# A nanobody against a bacterial helix-hairpin-helix protein

The starting design is a nanobody (VHH) directed at a bacterial helix-hairpin-helix domain-containing protein.

Target sequence: MKLSVVAPSDKHLAIRDFQRIPGVGRQIAEDLWALGYRSVEELRGQDPDSMYEKLCDQSHVIIDRCMLYVFRCAVYFASNSRHDPELLKWWRWKDRQKAANE

Starting nanobody: DVQLVESGGGLVQPGGSLRLSCAASGFTFSDYMMGWFRQAPGKEREFIGAISHFGDGTFYAVSVKGRFTISRDNSKNTLYLQMNSLRPEDTAVYYCAATNSFVWREDELQYWGQGTLVTVSS

Here is the predicted structure of the unmutated complex.
Amino acid sequence: MKLSVVAPSDKHLAIRDFQRIPGVGRQIAEDLWALGYRSVEELRGQDPDSMYEKLCDQSHVIIDRCMLYVFRCAVYFASNSRHDPELLKWWRWKDRQKAANE
Amino acid sequence: DVQLVESGGGLVQPGGSLRLSCAASGFTFSDYMMGWFRQAPGKEREFIGAISHFGDGTFYAVSVKGRFTISRDNSKNTLYLQMNSLRPEDTAVYYCAATNSFVWREDELQYWGQGTLVTVSS
């Protein structure tokens, strides 16, 4: 476990940055912070399935699969400069596999 | 006006089966994770299981896994609990509960039903 003293502005900036992602409110932004992410850019190329599994393991509580769909949308958002408006709707990722993004 | 109304409880013999329903109104059902609890007289409330918003994830307590099945029909705003291989220790009042969070925490559940009694006895 990495121990650090984080200035309030740093975490506040990260939380605000994450909230630019469709479907990510304050609570989910806190979850991304807890997973170790510090900006939307750090989500590029990440594996949404691994993110969901790690959050489940860390929290020891039941987490709805909808969180996985939000993570799929988040990685797509971070990995592309232009976005299909339909793919910014996190619930559209229920039946989509992790897309190959280039 | 939110309501969760359980039904389908009754008297059943050991080894029998029973199906409970939880009819929901007053909120957008598909926006909620749903679950079941039970409470026997003089005992603490026990978590039975929960089901994801879309019905694509189910979670069960060890005590009922393999015997109980949770499902939902979002078009009918109804949650179900199919109980098989019933035992006397399954005797309890069964409650449904709901949260609009993606995380299931008993102290944060927003809505609770009034309960339906299940008695397993010969």

The nanobody sits across a target loop and its neighbouring helices. CDR3 forms backbone hydrogen bonds with target Ile62 and Asp64, while CDR2 also engages Asp64 and reaches Tyr69 and Lys94.

All structures and binding effects described here are computed, not measured. Numbering is sequential along each chain, without an antibody scheme. Substitutions are in the binder, and the residues they contact are the target's. Each variant is compared with its parent, the best design so far.

## S52F/D56E/F59Q/F102L

Ser52 hydrogen-bonds to target Asp64 and Arg65, Asp56 bonds to Tyr69, and Phe59 rests on Ile62. Phe102 lies among Ile28, Asp64, Cys66, Met67 and Trp90. These substitutions are predicted to make binding far weaker. No reliable pose emerges, so the cause is unclear, and the parent stays.

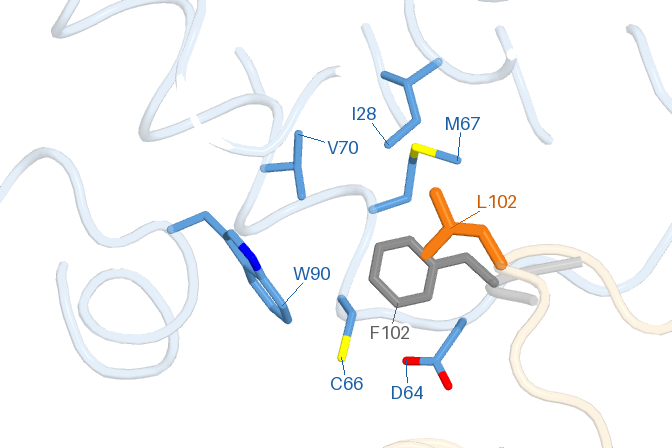
F102L overlaid on the parent's pose, with the old side chain gray, the new one orange and target residues, including Ile28, Met67 and Trp90, blue. Here and below, any dashes link polar atoms that lie close in one sampled model; the description keeps to bonds found in a majority of the models.

## G57D/W104F

Gly57 in CDR2 grazes target Arg65, while Trp104 in CDR3 holds Ile62 through packing and a backbone hydrogen bond. For predicted binding, the pair is strongly detrimental and is dropped. With no dependable pose, neither substitution can be singled out.

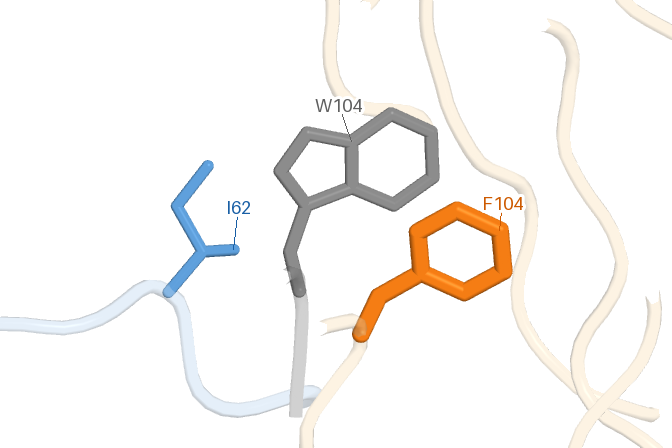
W104F beside target Ile62.

## S52H/F102I

Ser52 and Phe102 both hydrogen-bond to target Asp64, from CDR2 and CDR3 respectively. Here the substitutions sharply lower computed binding, and the parent stands. The complex is too uncertain for its contacts to explain why.

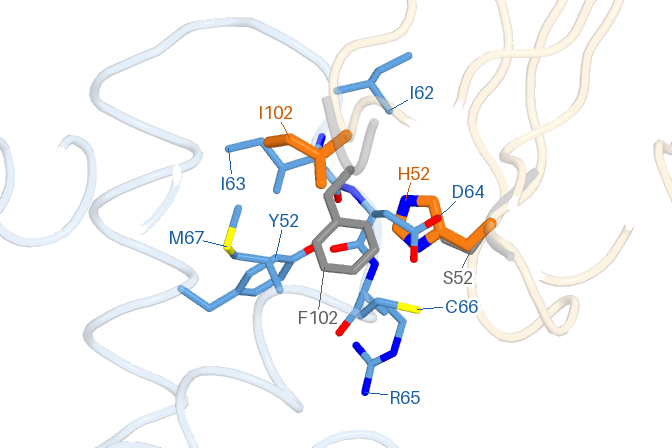
S52H/F102I overlaid on the parent's pose, near target Asp64, Arg65 and Met67.

## F102I

Only Phe102 changes, at the largely hydrophobic patch formed by target Ile28, Cys66, Met67 and Trp90. Interaction is expected to be strongly disfavoured, and the variant is set aside. Isoleucine keeps the backbone bond but packs only against Asp64 and Met67. Its shorter, branched side chain probably cannot span the patch as the ring does.

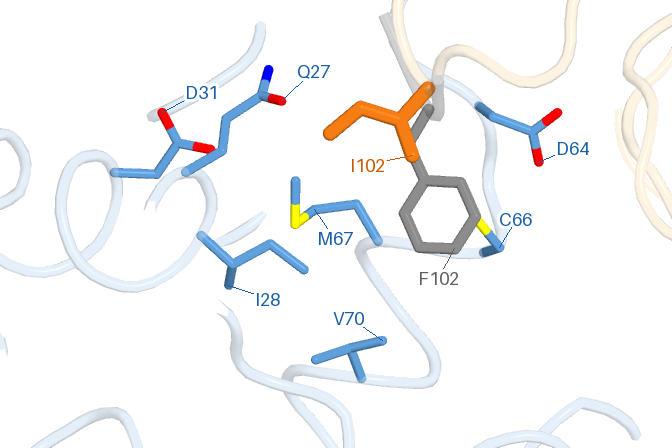
F102I among target Ile28, Asp64, Cys66 and Met67.

## M33F/D56S

Met33 in CDR1 leans on target Asp64, and Asp56 contacts Arg65 and Tyr69. The modelled interface is far worse than that of the parent, which is retained. No trustworthy pose is available to show which substitution matters.

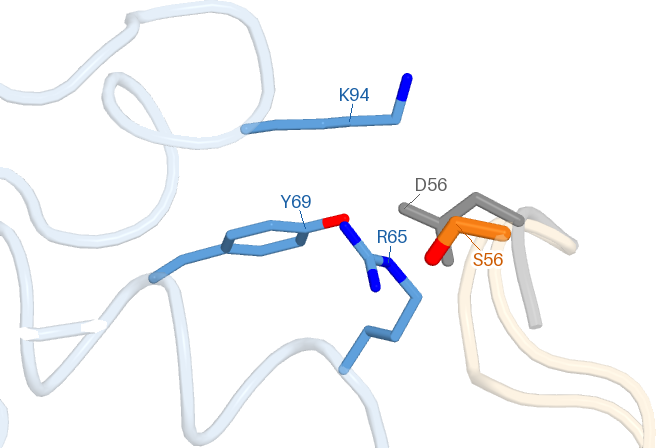
D56S overlaid on the parent's pose, near target Arg65, Tyr69 and Lys94.

## M33Y/F54Q/G57E/F59S

Met33 touches target Asp64, Phe54 covers Cys66, Tyr69 and Lys94, Gly57 brushes Arg65, and Phe59 meets Ile62. Against the parent, the prediction is about equivalent, so the parent stays. The binder sits differently, however: Tyr33 lies against Trp90, and the other new residues make no lasting contact. The tie therefore says little about what the original pose tolerates.

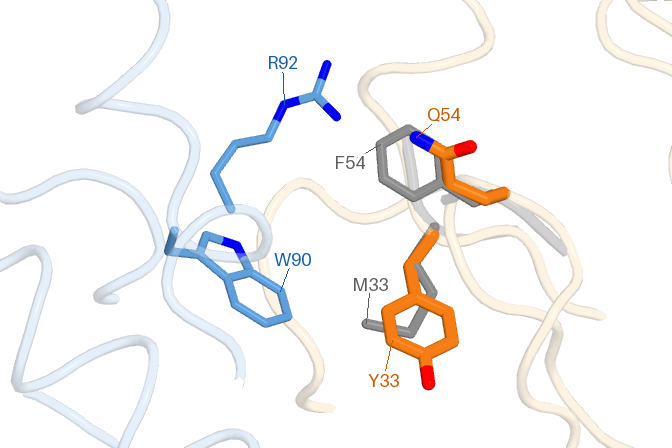
M33Y/F54Q near target Trp90 and Arg92, with the parent overlaid on the new pose.

## V103K/Q110D

In CDR3, Val103 rests on target Val61, while Gln110 has no stable contact. The pair is predicted to strengthen binding and becomes the parent. Lys103 keeps the Val61 contact and adds a salt bridge to Asp31. Asp110 remains unengaged, so the bridge is a plausible cause, though it is not tested alone. The gain comes even as binder Ser52 loses its hydrogen bonds and binder Asp56 approaches the like-charged target Asp95.

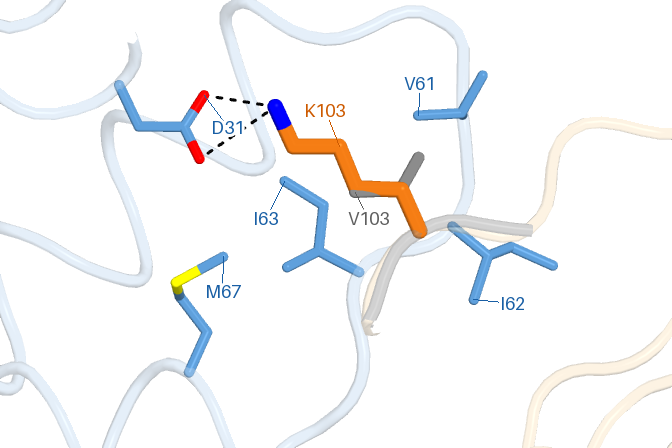
V103K near target Asp31 and Val61.

## D56E/F102R

Asp56 touches target Arg65 and Tyr69, and Phe102 contacts Asp64, Cys66, Met67 and Trp90. For modelled binding, the pair is highly detrimental and is discarded. The pose is unresolved, but placing a charged arginine in the hydrophobic patch could be costly.

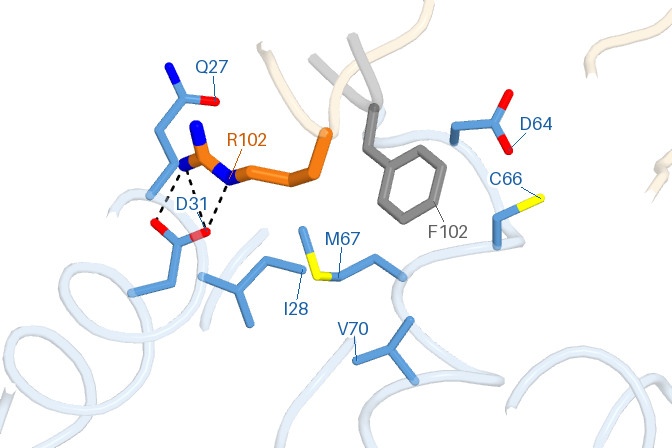
F102R among target Ile28, Cys66, Met67 and Val70.

## M33N/F59E

Met33 sits against target Asp64, and Phe59 against Ile62. Here predicted binding falls steeply, leaving the parent in place. There is no reliable pose, although trading two nonpolar side chains for polar ones may sacrifice packing.

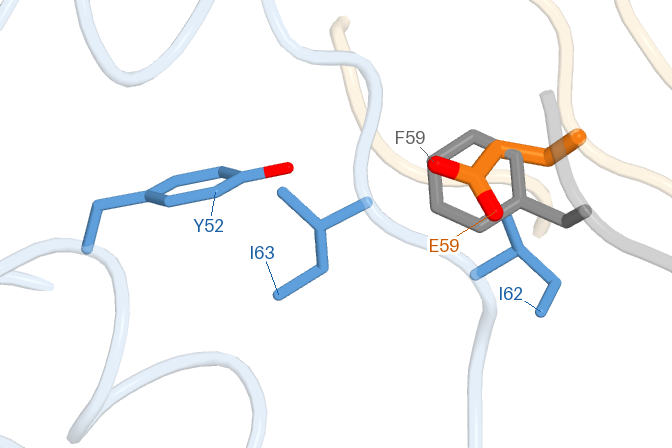
F59E near target Tyr52, Ile62 and Ile63.

## K103V/W104T

Lys103 pairs with target Asp31 and touches Val61, while Trp104 holds Ile62. Interaction is expected to be heavily disfavoured, so the parent is kept. The placement is uncertain, but valine cannot form the salt bridge and threonine offers much less surface, and both losses may contribute.

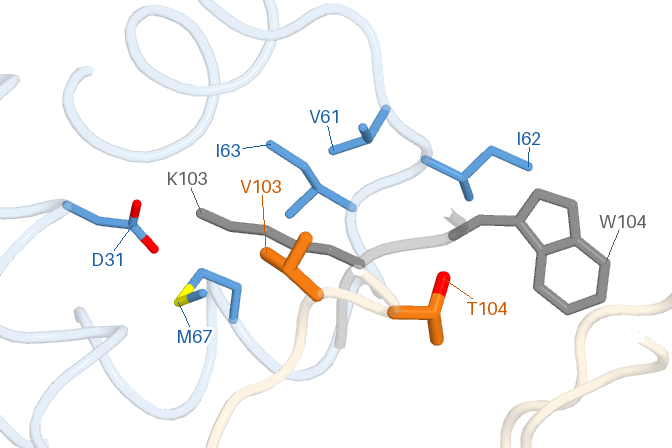
K103V/W104T near target Asp31, Val61 and Ile62.

## F54L/K103R/W104F/D110K

Phe54 spans target Cys66, Tyr69, Trp90 and Lys94. Lys103 engages Asp31 and Val61, Trp104 holds Ile62, and Asp110 has no steady partner. The computed interface is far poorer than the parent's, and the variant is dropped.

Arg103 and Phe104 preserve the earlier contacts, and Arg103 even adds target Ser59 and Ile63. Leu54, however, loses Trp90 and Lys94. That lost packing is a possible cause, though the four effects cannot be separated.

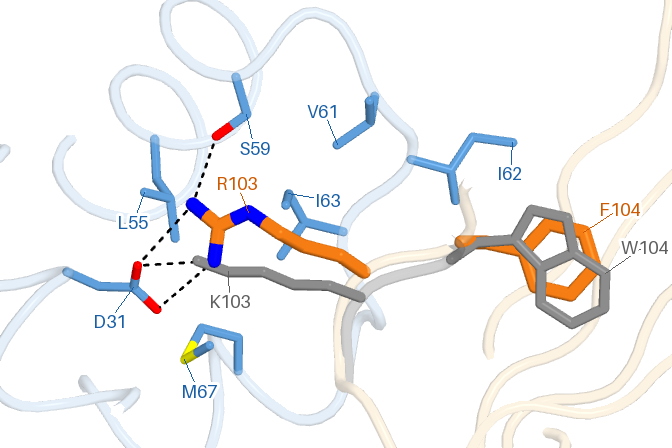
K103R/W104F near target Asp31, Ser59, Val61 and Ile62.

## K103Y

Lys103 supplies the salt bridge to target Asp31 and lies along Val61. Compared with the parent, tyrosine is predicted to bind better, and it is carried forward. Tyr103 hydrogen-bonds to Asp31 and packs against Gln27, Val61, Ile63 and Met67. Binder Phe102 also gains Val70, and binder Asp56 is no longer close to target Asp95. Broader packing with a retained polar contact apparently outweighs the lost charge pair.

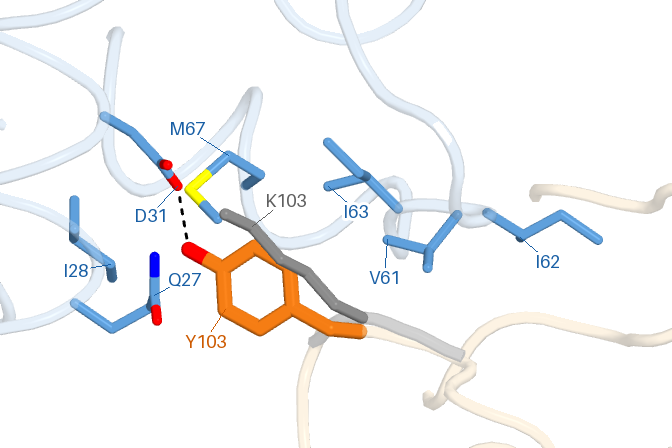
K103Y among target Gln27, Asp31, Val61, Ile63 and Met67.

## H53R/Y103H/W104F/R105K

His53 in CDR2 hydrogen-bonds to target Asp64 and touches Cys66. Tyr103 bonds to Asp31, Trp104 holds Ile62, and Arg105 skims Gln27 and Val61. The set is predicted to tighten binding and becomes the parent.

Arg53 forms a salt bridge with Asp64. His103 keeps the Asp31 bond but gives up Met67, Phe104 preserves the hold on Ile62, and Lys105 settles against Val61. Binder Ser101 gains a hydrogen bond to Gln27. The new charge pair may help, but no substitution is isolated.

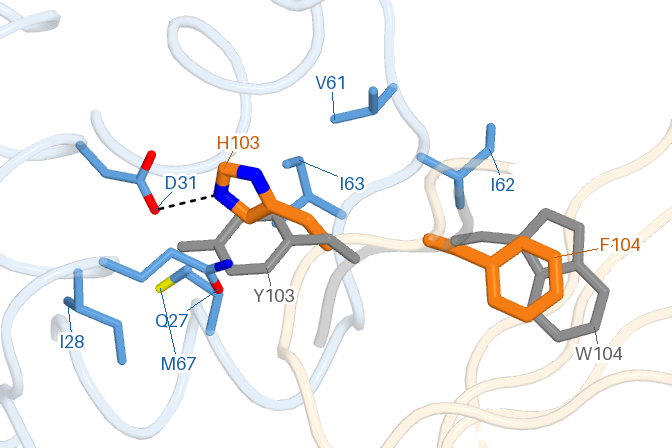
Y103H/W104F near target Gln27, Asp31, Val61 and Ile62.

## S52H

In this parent, Ser52 makes only glancing contact with target Asp64 and Arg65. For predicted binding, histidine is detrimental, so serine stays. His52 packs against both residues and bonds to the Arg65 backbone. Yet binder Phe54 loses Trp91, binder Ser101 loses Gln27, and binder Asp56 comes near the like-charged Asp64. The larger side chain seems to gain local contacts by disturbing others.

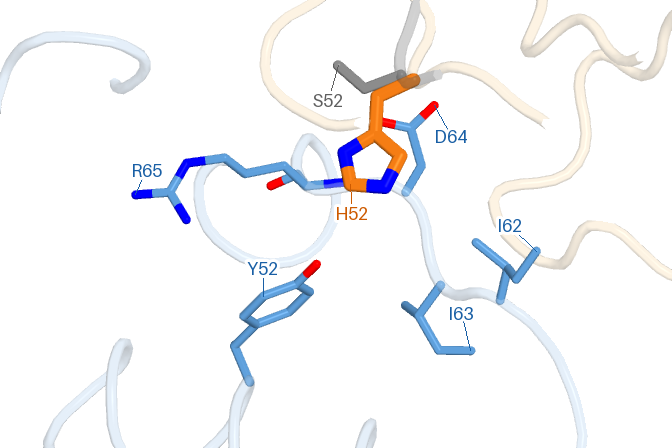
S52H beside target Asp64 and Arg65.

## S52E/F54M/F59Q/S101R

Ser52 lies near target Asp64, Phe54 covers the patch around Tyr69 and Trp90, Phe59 meets Ile62, and Ser101 bonds to Gln27. Here modelled binding drops greatly, and the parent remains.

Glu52 puts negative charge beside Asp64, Met54 makes no lasting contact, and Arg101 only brushes Gln27. Binder Phe47 loses Ile62, and binder Asp56 loses its Tyr69 bond. Repulsion and lost packing probably outweigh the new bonds, including those from Gln59 to the backbone of target His60 and Ile62.

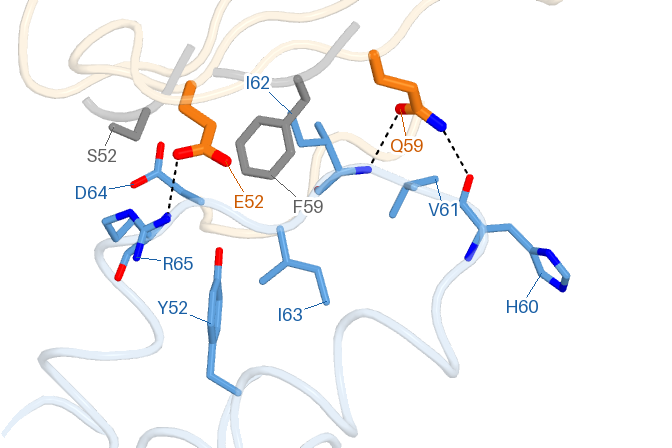
S52E/F59Q near target His60, Ile62, Asp64 and Arg65.

## M33K/F54V/D56Y/H103K

Met33 touches target Asp64, Phe54 reaches Trp90 and Trp91, Asp56 bonds to Tyr69, and His103 bonds to Asp31. Interaction is expected to be strongly disfavoured, and the variant is not kept. Losing the Phe54 ring may contribute, but no dependable pose confirms this.

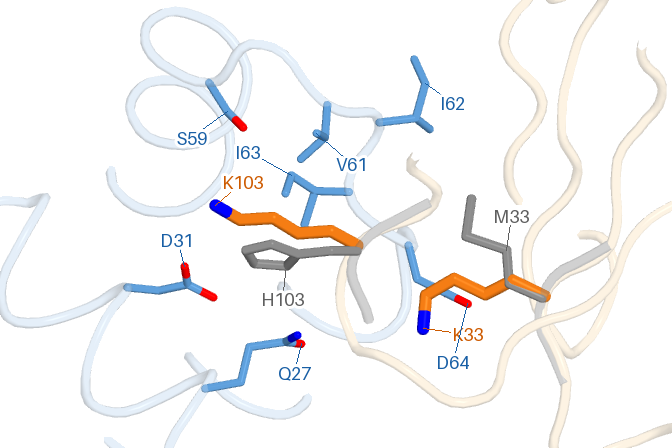
M33K/H103K overlaid on the parent's pose, near target Asp31, Val61 and Asp64.

## What this target wants from a binder

The best design carries H53R/V103H/W104F/R105K/Q110D. It is predicted to bind far better than the start, with a confidently modelled interface.

Final sequence: DVQLVESGGGLVQPGGSLRLSCAASGFTFSDYMMGWFRQAPGKEREFIGAISRFGDGTFYAVSVKGRFTISRDNSKNTLYLQMNSLRPEDTAVYYCAATNSFHFKEDELDYWGQGTLVTVSS

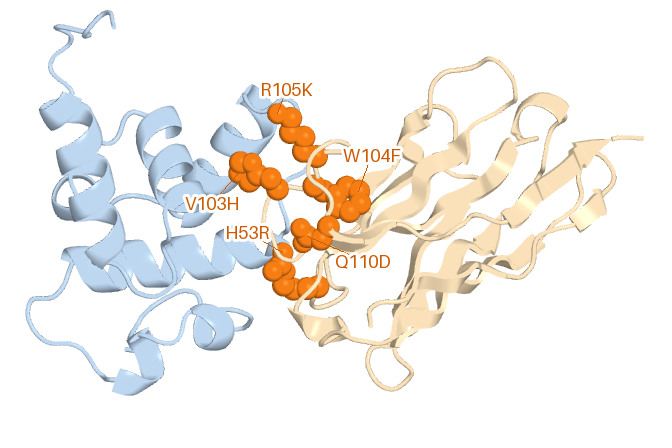
The final complex, with the target pale blue, the binder pale orange and side chains that differ from the start as orange spheres.

The predictions favour aromatic packing around the target's Ile62–Asp64 loop. Binder Phe102 covers the patch around Met67, and Phe54 spans Tyr69, Trp90 and Trp91. Binder Phe47, Phe59 and an aromatic residue at 104 surround Ile62, while the backbone at 102 and 104 bonds to the loop.

They also favour partners for the target's acidic residues: a hydrogen-bonding ring, tyrosine or histidine, at 103 for Asp31, and possibly arginine at 53 for Asp64. Position 52 does best kept small, and binder Met33 and Asp56 are retained.

The clearest substitutions to avoid are F102I and S52H, each tested alone. Combined variants also caution against removing the rings at 54, 59 or 104, and against placing negative charge beside target Asp64.